The target was a Tir chaperone family protein from Arsenophonus.

Target sequence: MHQLAIFHQKVSLLFNHIGLEPIEKTSKQEAFSLTIDNKFYFYLGLIDQFDWYIFTDLGHVNELTQKNITILSLLHFNNLTQLRWQPIAALNEEQHLILWVKLPLYEINTYEIIDTFELLLEKSEQCVAEK

Starting binder sequence: MEEEIEYFRKLARAAAPALRRERAMKTVKAQRKKGIKAPLPPNEVPSKRTMKEAVELYEKLKAAGYEFSEEEKEIVEVSRREYEKYVKNR

This is the structural model for those sequences.
Amino acid sequence: MHQLAIFHQKVSLLFNHIGLEPIEKTSKQEAFSLTIDNKFYFYLGLIDQFDWYIFTDLGHVNELTQKNITILSLLHFNNLTQLRWQPIAALNEEQHLILWVKLPLYEINTYEIIDTFELLLEKSEQCVAEK
Amino acid sequence: MEEEIEYFRKLARAAAPALRRERAMKTVKAQRKKGIKAPLPPNEVPSKRTMKEAVELYEKLKAAGYEFSEEEKEIVEVSRREYEKYVKNR
């Protein structure tokens, strides 16, 4: 209950930044979806009393490698960043490219949330950009 | 010029959610004022980069004499307003 309210507060900070309304006061949702540019689908969810996540599914890796990316380029995303919480590029069991980050509920401020989301979006754009 | 027009149309398609959201929120607000439980529209928005680039390319192509549809003009106008809000609030 208490963690849900904090989670909604953190998601609402991000939503305000991107031009969406805050989470409604009556909401009981533990997960939200977000679509950017009709192309990038982000999901945000509460994990437990300590953590939440942001992730995006960029689609089957075989489809992406036909157009844009190589496996080696994915390893660059996993390099050290200046962010306090390291974003991860991974393949799920269905061989989809996933970009995700696990975030704390309490120790993260508005700027850190925004910077983290913007990095995920920027990398998503790079992964699907055609050469 | 043809490549820039195609790129603008790609940007406009990516930015179109801004116009759809503006229209949907107008309806939601009117319904809620009447006491109707109107849900918020889906969480669909353009990126800030898309809004900025759509406006910039629109102005360039307009100066070069290209004519735009009314829908394209509306998308650009919403994008301009939304991007200006972002700049002021950053």

All structures and outcomes described here were computed rather than measured, so every statement about binding is a prediction drawn from a modelled interface.

## Alanine 14 to glutamate

The first mutant changed alanine 14 to glutamate in the binder's first helix, where the alanine rested against the target's Asp37. Predicted binding held steady relative to the starting design, which remained the current lead. Glu14 still touched Asp37 and formed a salt bridge with the target's Lys39. That attraction may have been offset by repulsion from the negatively charged Asp37.

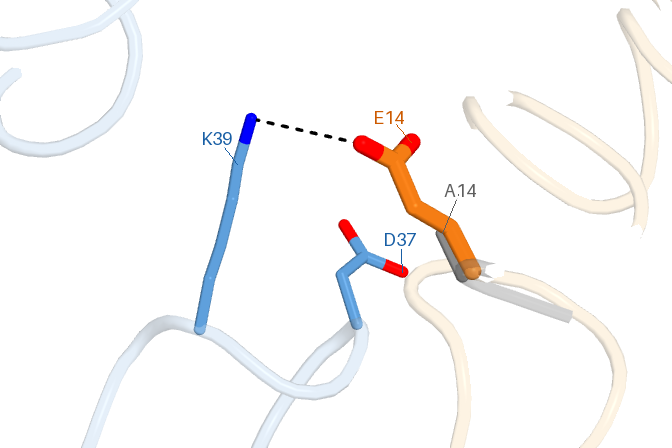
Alanine 14 to glutamate beside Asp37 and Lys39, with the old side chain in gray, the new one in orange and the target's residues in blue. Only one of the repeated predictions is pictured each time, with dashes for its possible hydrogen bonds; a bond that most other predictions lack is treated as absent in the text.

## Arginine 32 to tyrosine

Arg32, further along the same helix, formed a salt bridge with the target's Glu24. With the replacement of arginine 32 by tyrosine, the binder was predicted to underperform the current lead. The tyrosine only grazed Glu24, and the binder's Arg20 lost its hydrogen bond to the target's Asn38. An uncharged ring cannot form an ion pair, which probably contributed to the decline.

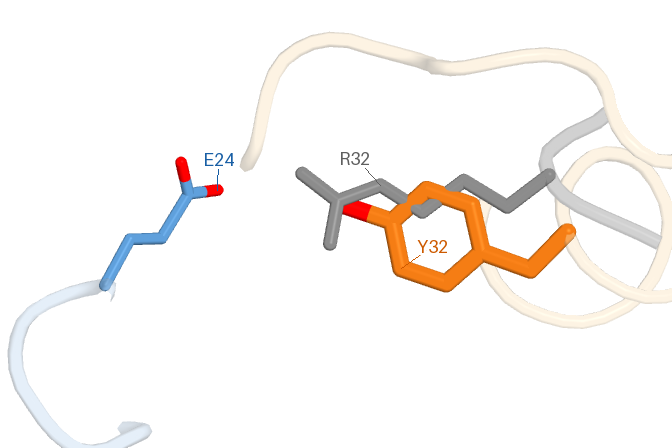
Arginine 32 to tyrosine, shown with the target's Glu24.

## Threonine 50 to isoleucine

The replacement of threonine 50 by isoleucine altered a second-helix residue that hydrogen-bonded to the target's Asp37. Modelled binding worsened. Lacking a hydroxyl, Ile50 made only marginal contact with Asp37, and the binder's Arg13, Ala14 and Pro17 lost their contacts around the target's Asp37 and Asn38. A new hydrogen bond from the binder's Lys48 to the backbone of the target's Ile18, and a salt bridge from its Arg90 to the target's Asp115, apparently did not compensate.

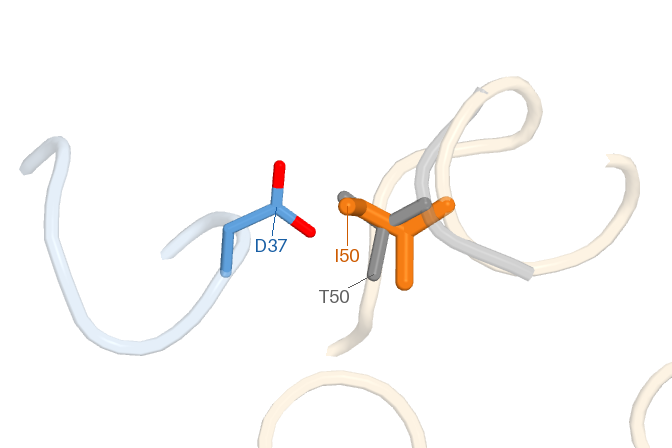
Threonine 50 to isoleucine, shown with the target's Asp37.

## Arginine 21 to histidine

This mutant changed arginine 21 to histidine in the first helix, where the arginine lay against the target's Leu20 and formed a salt bridge with Glu21. Engagement with the target was predicted to strengthen, and the mutant became the current lead. His21 kept the Leu20 contact without the salt bridge, while the binder's Arg90 paired with the target's Asp115. A compact ring may suit the leucine surface, although the contacts did not fully explain the gain.

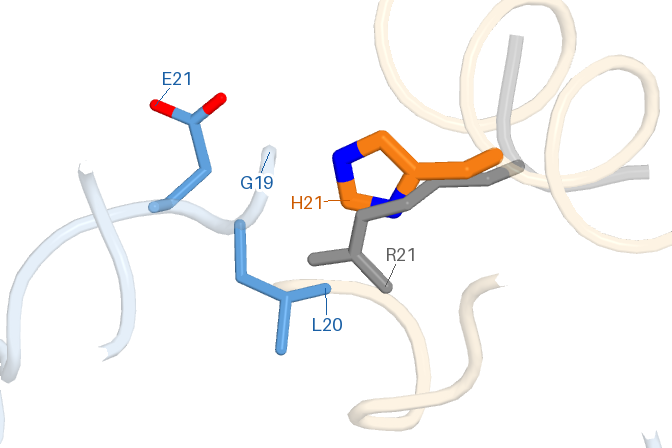
Arginine 21 to histidine, shown with the target's Gly19, Leu20 and Glu21.

## Serine 47 to lysine

Ser47, in the loop before the second helix, hydrogen-bonded to the target's Asp37 through both backbone and side chain. Against the current lead, the serine 47 to lysine mutant lost heavily on predicted affinity. It could not be placed reliably on the target, so its contacts were unknown. Despite its complementary charge, lysine was probably too long for a position suited to a small hydroxyl.

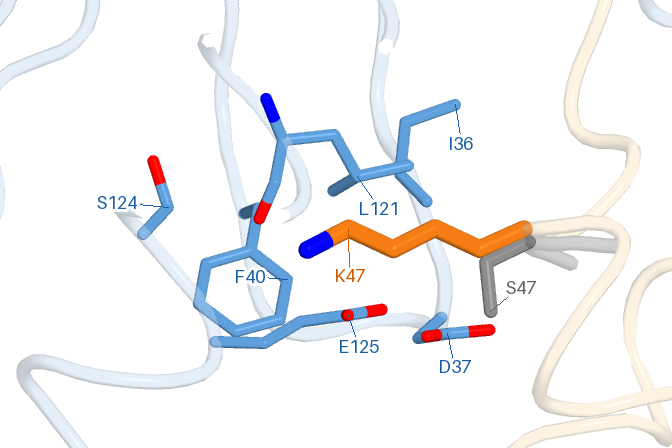
Serine 47 to lysine, laid onto the earlier design's pose, with the target's Ile36, Asp37, Phe40, Leu121, Ser124 and Glu125.

## Arginine 32 to lysine

Changing arginine 32 to lysine preserved the positive charge that had paired with the target's Glu24. Predicted binding deteriorated relative to the current lead. Lys32 found no lasting contact with the target. Charge alone therefore seemed insufficient, and the bridge may have required arginine's longer reach and broad guanidinium group.

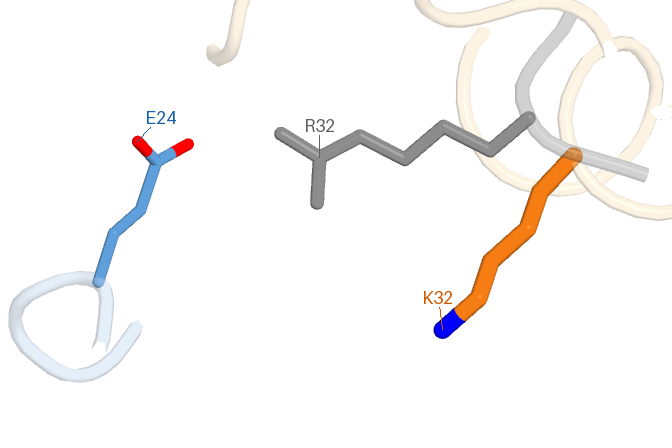
Arginine 32 to lysine, shown with the target's Glu24.

## Proline 17 to threonine

Pro17 sat within the first helix, against the target's Asn38. The proline 17 to threonine mutant was predicted to outperform the current lead and took its place, retaining His21. Thr17 only brushed Asn38, and the hydrogen bond from the binder's Arg20 to that residue disappeared, so the contacts did not account for the improvement. One possibility is that threonine, which has the backbone NH that proline lacks, allowed a more regular helix.

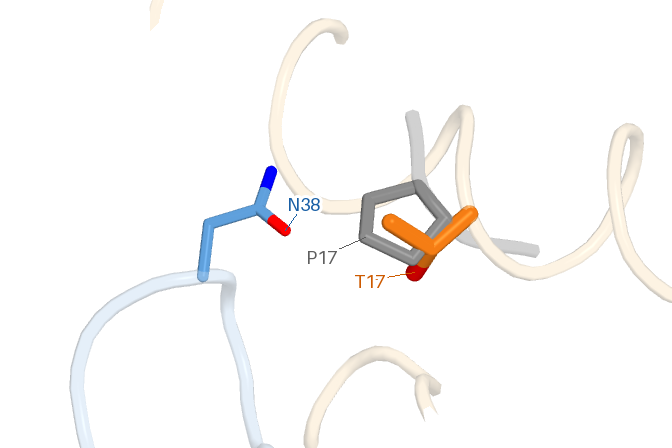
Proline 17 to threonine, shown with the target's Asn38.

## Tyrosine 86 to leucine

The next replacement, tyrosine 86 to leucine, lay in the third helix, where the current lead's tyrosine hydrogen-bonded to the target's Glu118. Computed binding weakened. Leu86 made only slight contact with the target's His17 and Ile18, and the binder's His21 lost its contact with the target's Leu20. Leucine presumably lacked both the reach and the hydroxyl needed to engage Glu118.

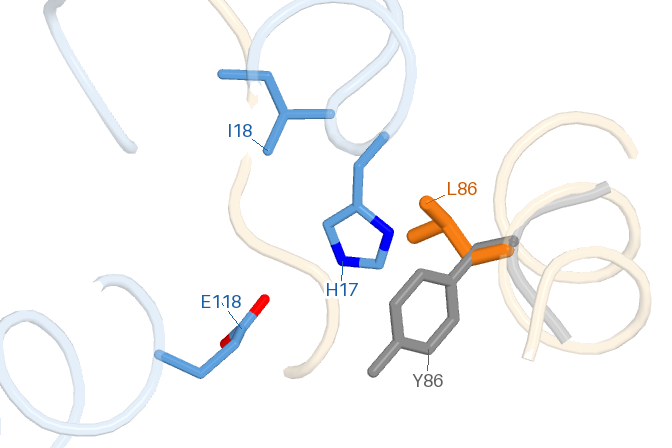
Tyrosine 86 to leucine, shown with the target's His17, Ile18 and Glu118.

## Leucine 40 to isoleucine

Leu40, in the loop after the first helix, rested against the target's Glu21 and Glu24. On changing leucine 40 to isoleucine, engagement with the target was predicted to fade. Ile40 touched the same residues, leaving no clear explanation in the contacts. Branching closer to the backbone may have suited the loop's shape less well.

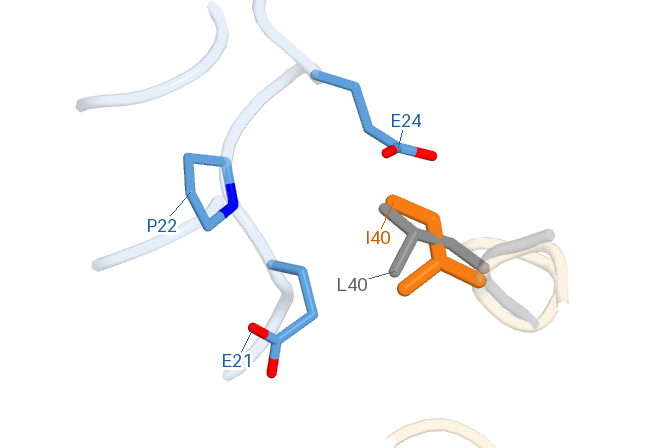
Leucine 40 to isoleucine, shown with the target's Glu21, Pro22 and Glu24.

## Proline 46 to arginine

This mutant changed proline 46 to arginine at a loop position that only skimmed the target's Ile36 and Asp37. It fell far behind the current lead in predicted affinity, and no trustworthy binding arrangement emerged. Proline's rigidity may have positioned the neighbouring Val45 and Ser47 for hydrogen bonding to the target, or the arginine may simply have been too large.

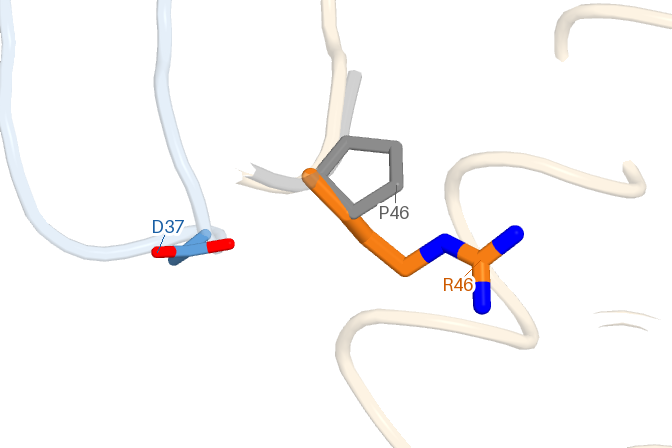
Proline 46 to arginine, shown with the target's Asp37.

## Methionine 25 to histidine

Met25, in the first helix, lay against the target's Glu21. With the replacement of methionine 25 by histidine, predicted binding deteriorated sharply. His25 still touched Glu21, but the binder's Leu40 no longer did, while its Tyr86 gained packing against the target's Glu118. A rigid, polar ring may have disturbed the fit around Glu21, though these shifts hardly explained so large a decline.

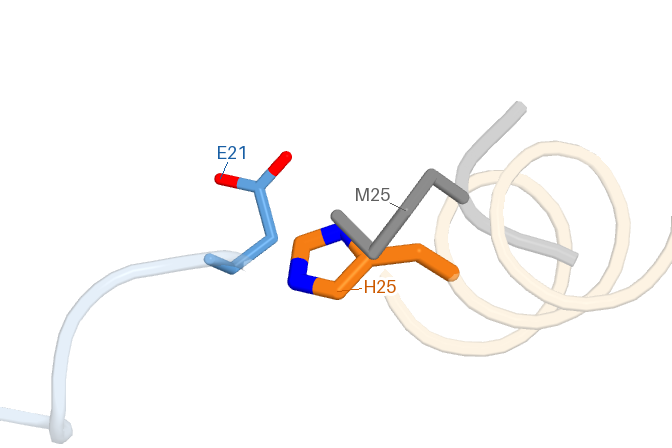
Methionine 25 to histidine, shown with the target's Glu21.

## Glutamate 82 to aspartate

Changing glutamate 82 to aspartate shortened a third-helix side chain that made only glancing contact with the target's Gly19. The binder was predicted to perform like the current lead, which was retained. Asp82 had no persistent target contact, suggesting that the original one contributed little.

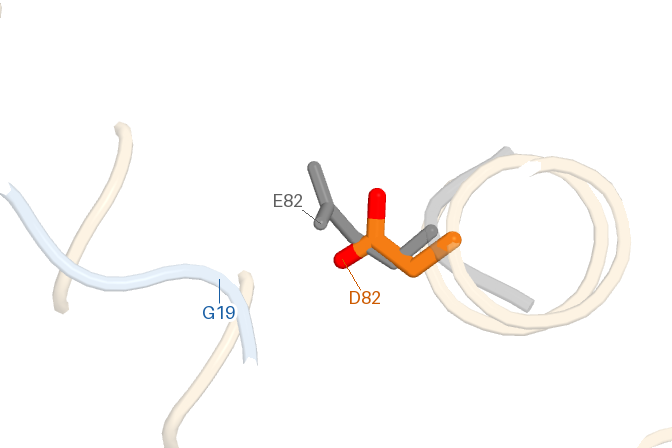
Glutamate 82 to aspartate, shown with the target's Gly19.

## Methionine 25 to isoleucine

The replacement of methionine 25 by isoleucine revisited the residue lying against the target's Glu21. Modelled binding held, and the current lead kept its methionine. Ile25 preserved the Glu21 contact. Taken with the histidine mutant, this suggested that the position needed a nonpolar, aliphatic side chain rather than methionine specifically.

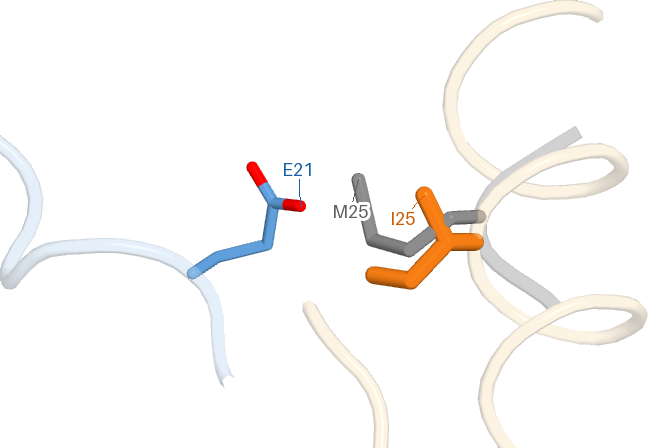
Methionine 25 to isoleucine, shown with the target's Glu21.

## Arginine 13 to tyrosine

This mutant changed arginine 13 to tyrosine in the first helix, where the current lead's arginine scarcely reached the target's Asn38. Engagement was predicted to intensify, and Tyr13 joined Thr17 and His21 in the new current lead. The tyrosine settled against Asn38, and its backbone hydrogen-bonded to that residue, as the arginine's had in the starting design. The flat ring probably offered a firmer packing surface than the flexible arginine.

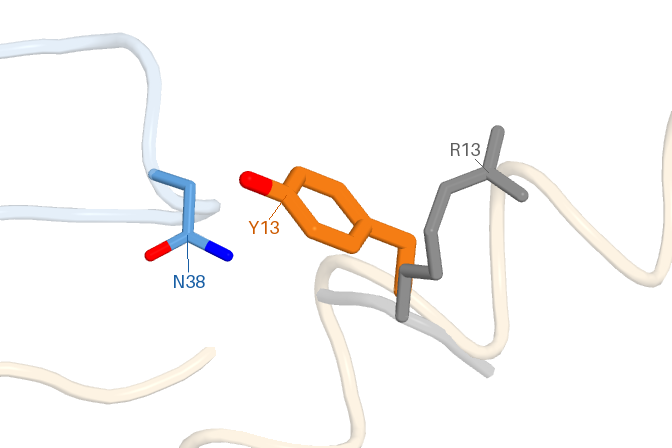
Arginine 13 to tyrosine, shown with the target's Asn38.

## Glutamate 44 to tryptophan

Glu44 lay in the binder's loop, against Thr35 on a strand of the target. The glutamate 44 to tryptophan mutant lost by a wide margin on predicted affinity. Trp44 still touched Thr35, but the neighbouring Val45 lost contact with the target's Ile18. The bulky ring may have displaced a stretch of loop that needed to lie closely along the strand.

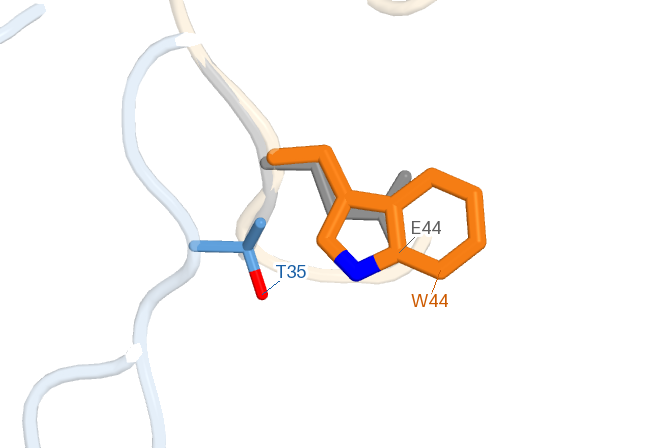
Glutamate 44 to tryptophan, shown with the target's Thr35.

## Arginine 32 to asparagine

Changing arginine 32 to asparagine placed a short, neutral amide at the site of the salt bridge to the target's Glu24. Predicted binding declined relative to the current lead. Asn32 made no stable target contact. As with tyrosine and lysine, the result suggested that this site depended on both the charge and the reach of arginine.

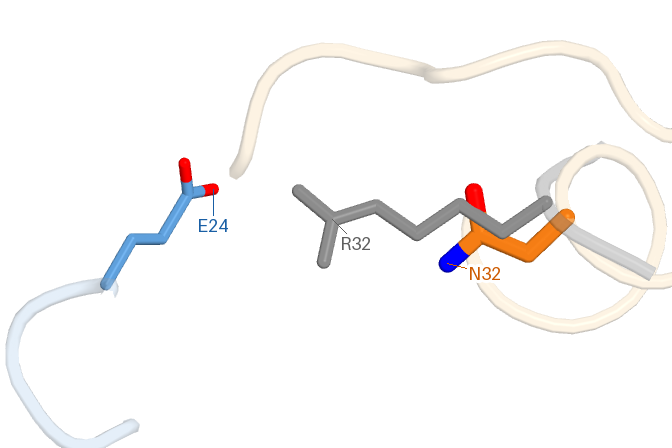
Arginine 32 to asparagine, shown with the target's Glu24.

## The final design

The best design combined arginine 13 to tyrosine, proline 17 to threonine and arginine 21 to histidine, all in the first helix. It was predicted to bind far better than the starting design, and its interface was modelled with confidence.

Final binder sequence: MEEEIEYFRKLAYAAATALRHERAMKTVKAQRKKGIKAPLPPNEVPSKRTMKEAVELYEKLKAAGYEFSEEEKEIVEVSRREYEKYVKNR

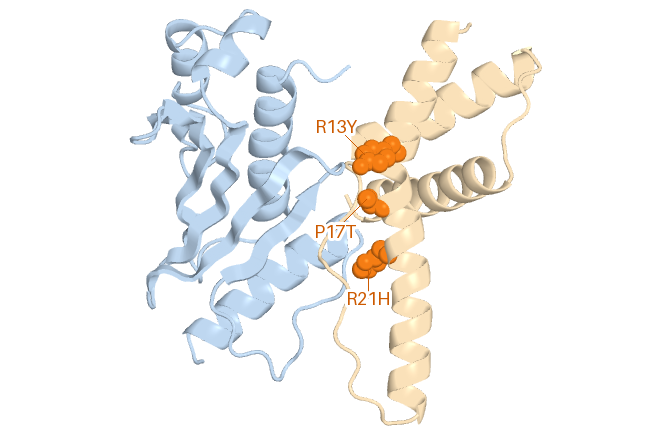
The whole final complex, with the target in pale blue, the binder in pale orange and the side chains that differ from the start as orange spheres.

## What the target wanted from a binder

The predictions favored a closely fitted loop along the target's strand. The binder's Asn43 and Val45 formed backbone hydrogen bonds with the target's Thr35 and Asp37 and together covered its hydrophobic Phe15, Ile18, Leu20 and Leu34. Small hydroxyl side chains at binder positions 47 and 50 suited Asp37, and leucine at 40 and proline at 46 were worth keeping.

Along the first helix, the predictions favored tyrosine at 13 against the target's Asn38, threonine over proline at 17, histidine at 21 against Leu20, methionine or isoleucine at 25 against Glu21, and arginine at 32 to reach Glu24. Further along the binder, tyrosine at 86 suited the target's Glu118. The binder's Arg49 and Arg90 paired with the target's Glu125 and Asp115, although neither was varied, while positions 14 and 82 tolerated the replacements tried.

The changes most strongly disfavored were large side chains at binder positions 44, 46 and 47 and a polar ring at 25. Even conservative replacements at 32 and 40 lowered predicted binding, so the models favored matching the shape of a side chain as well as its charge or hydrophobicity.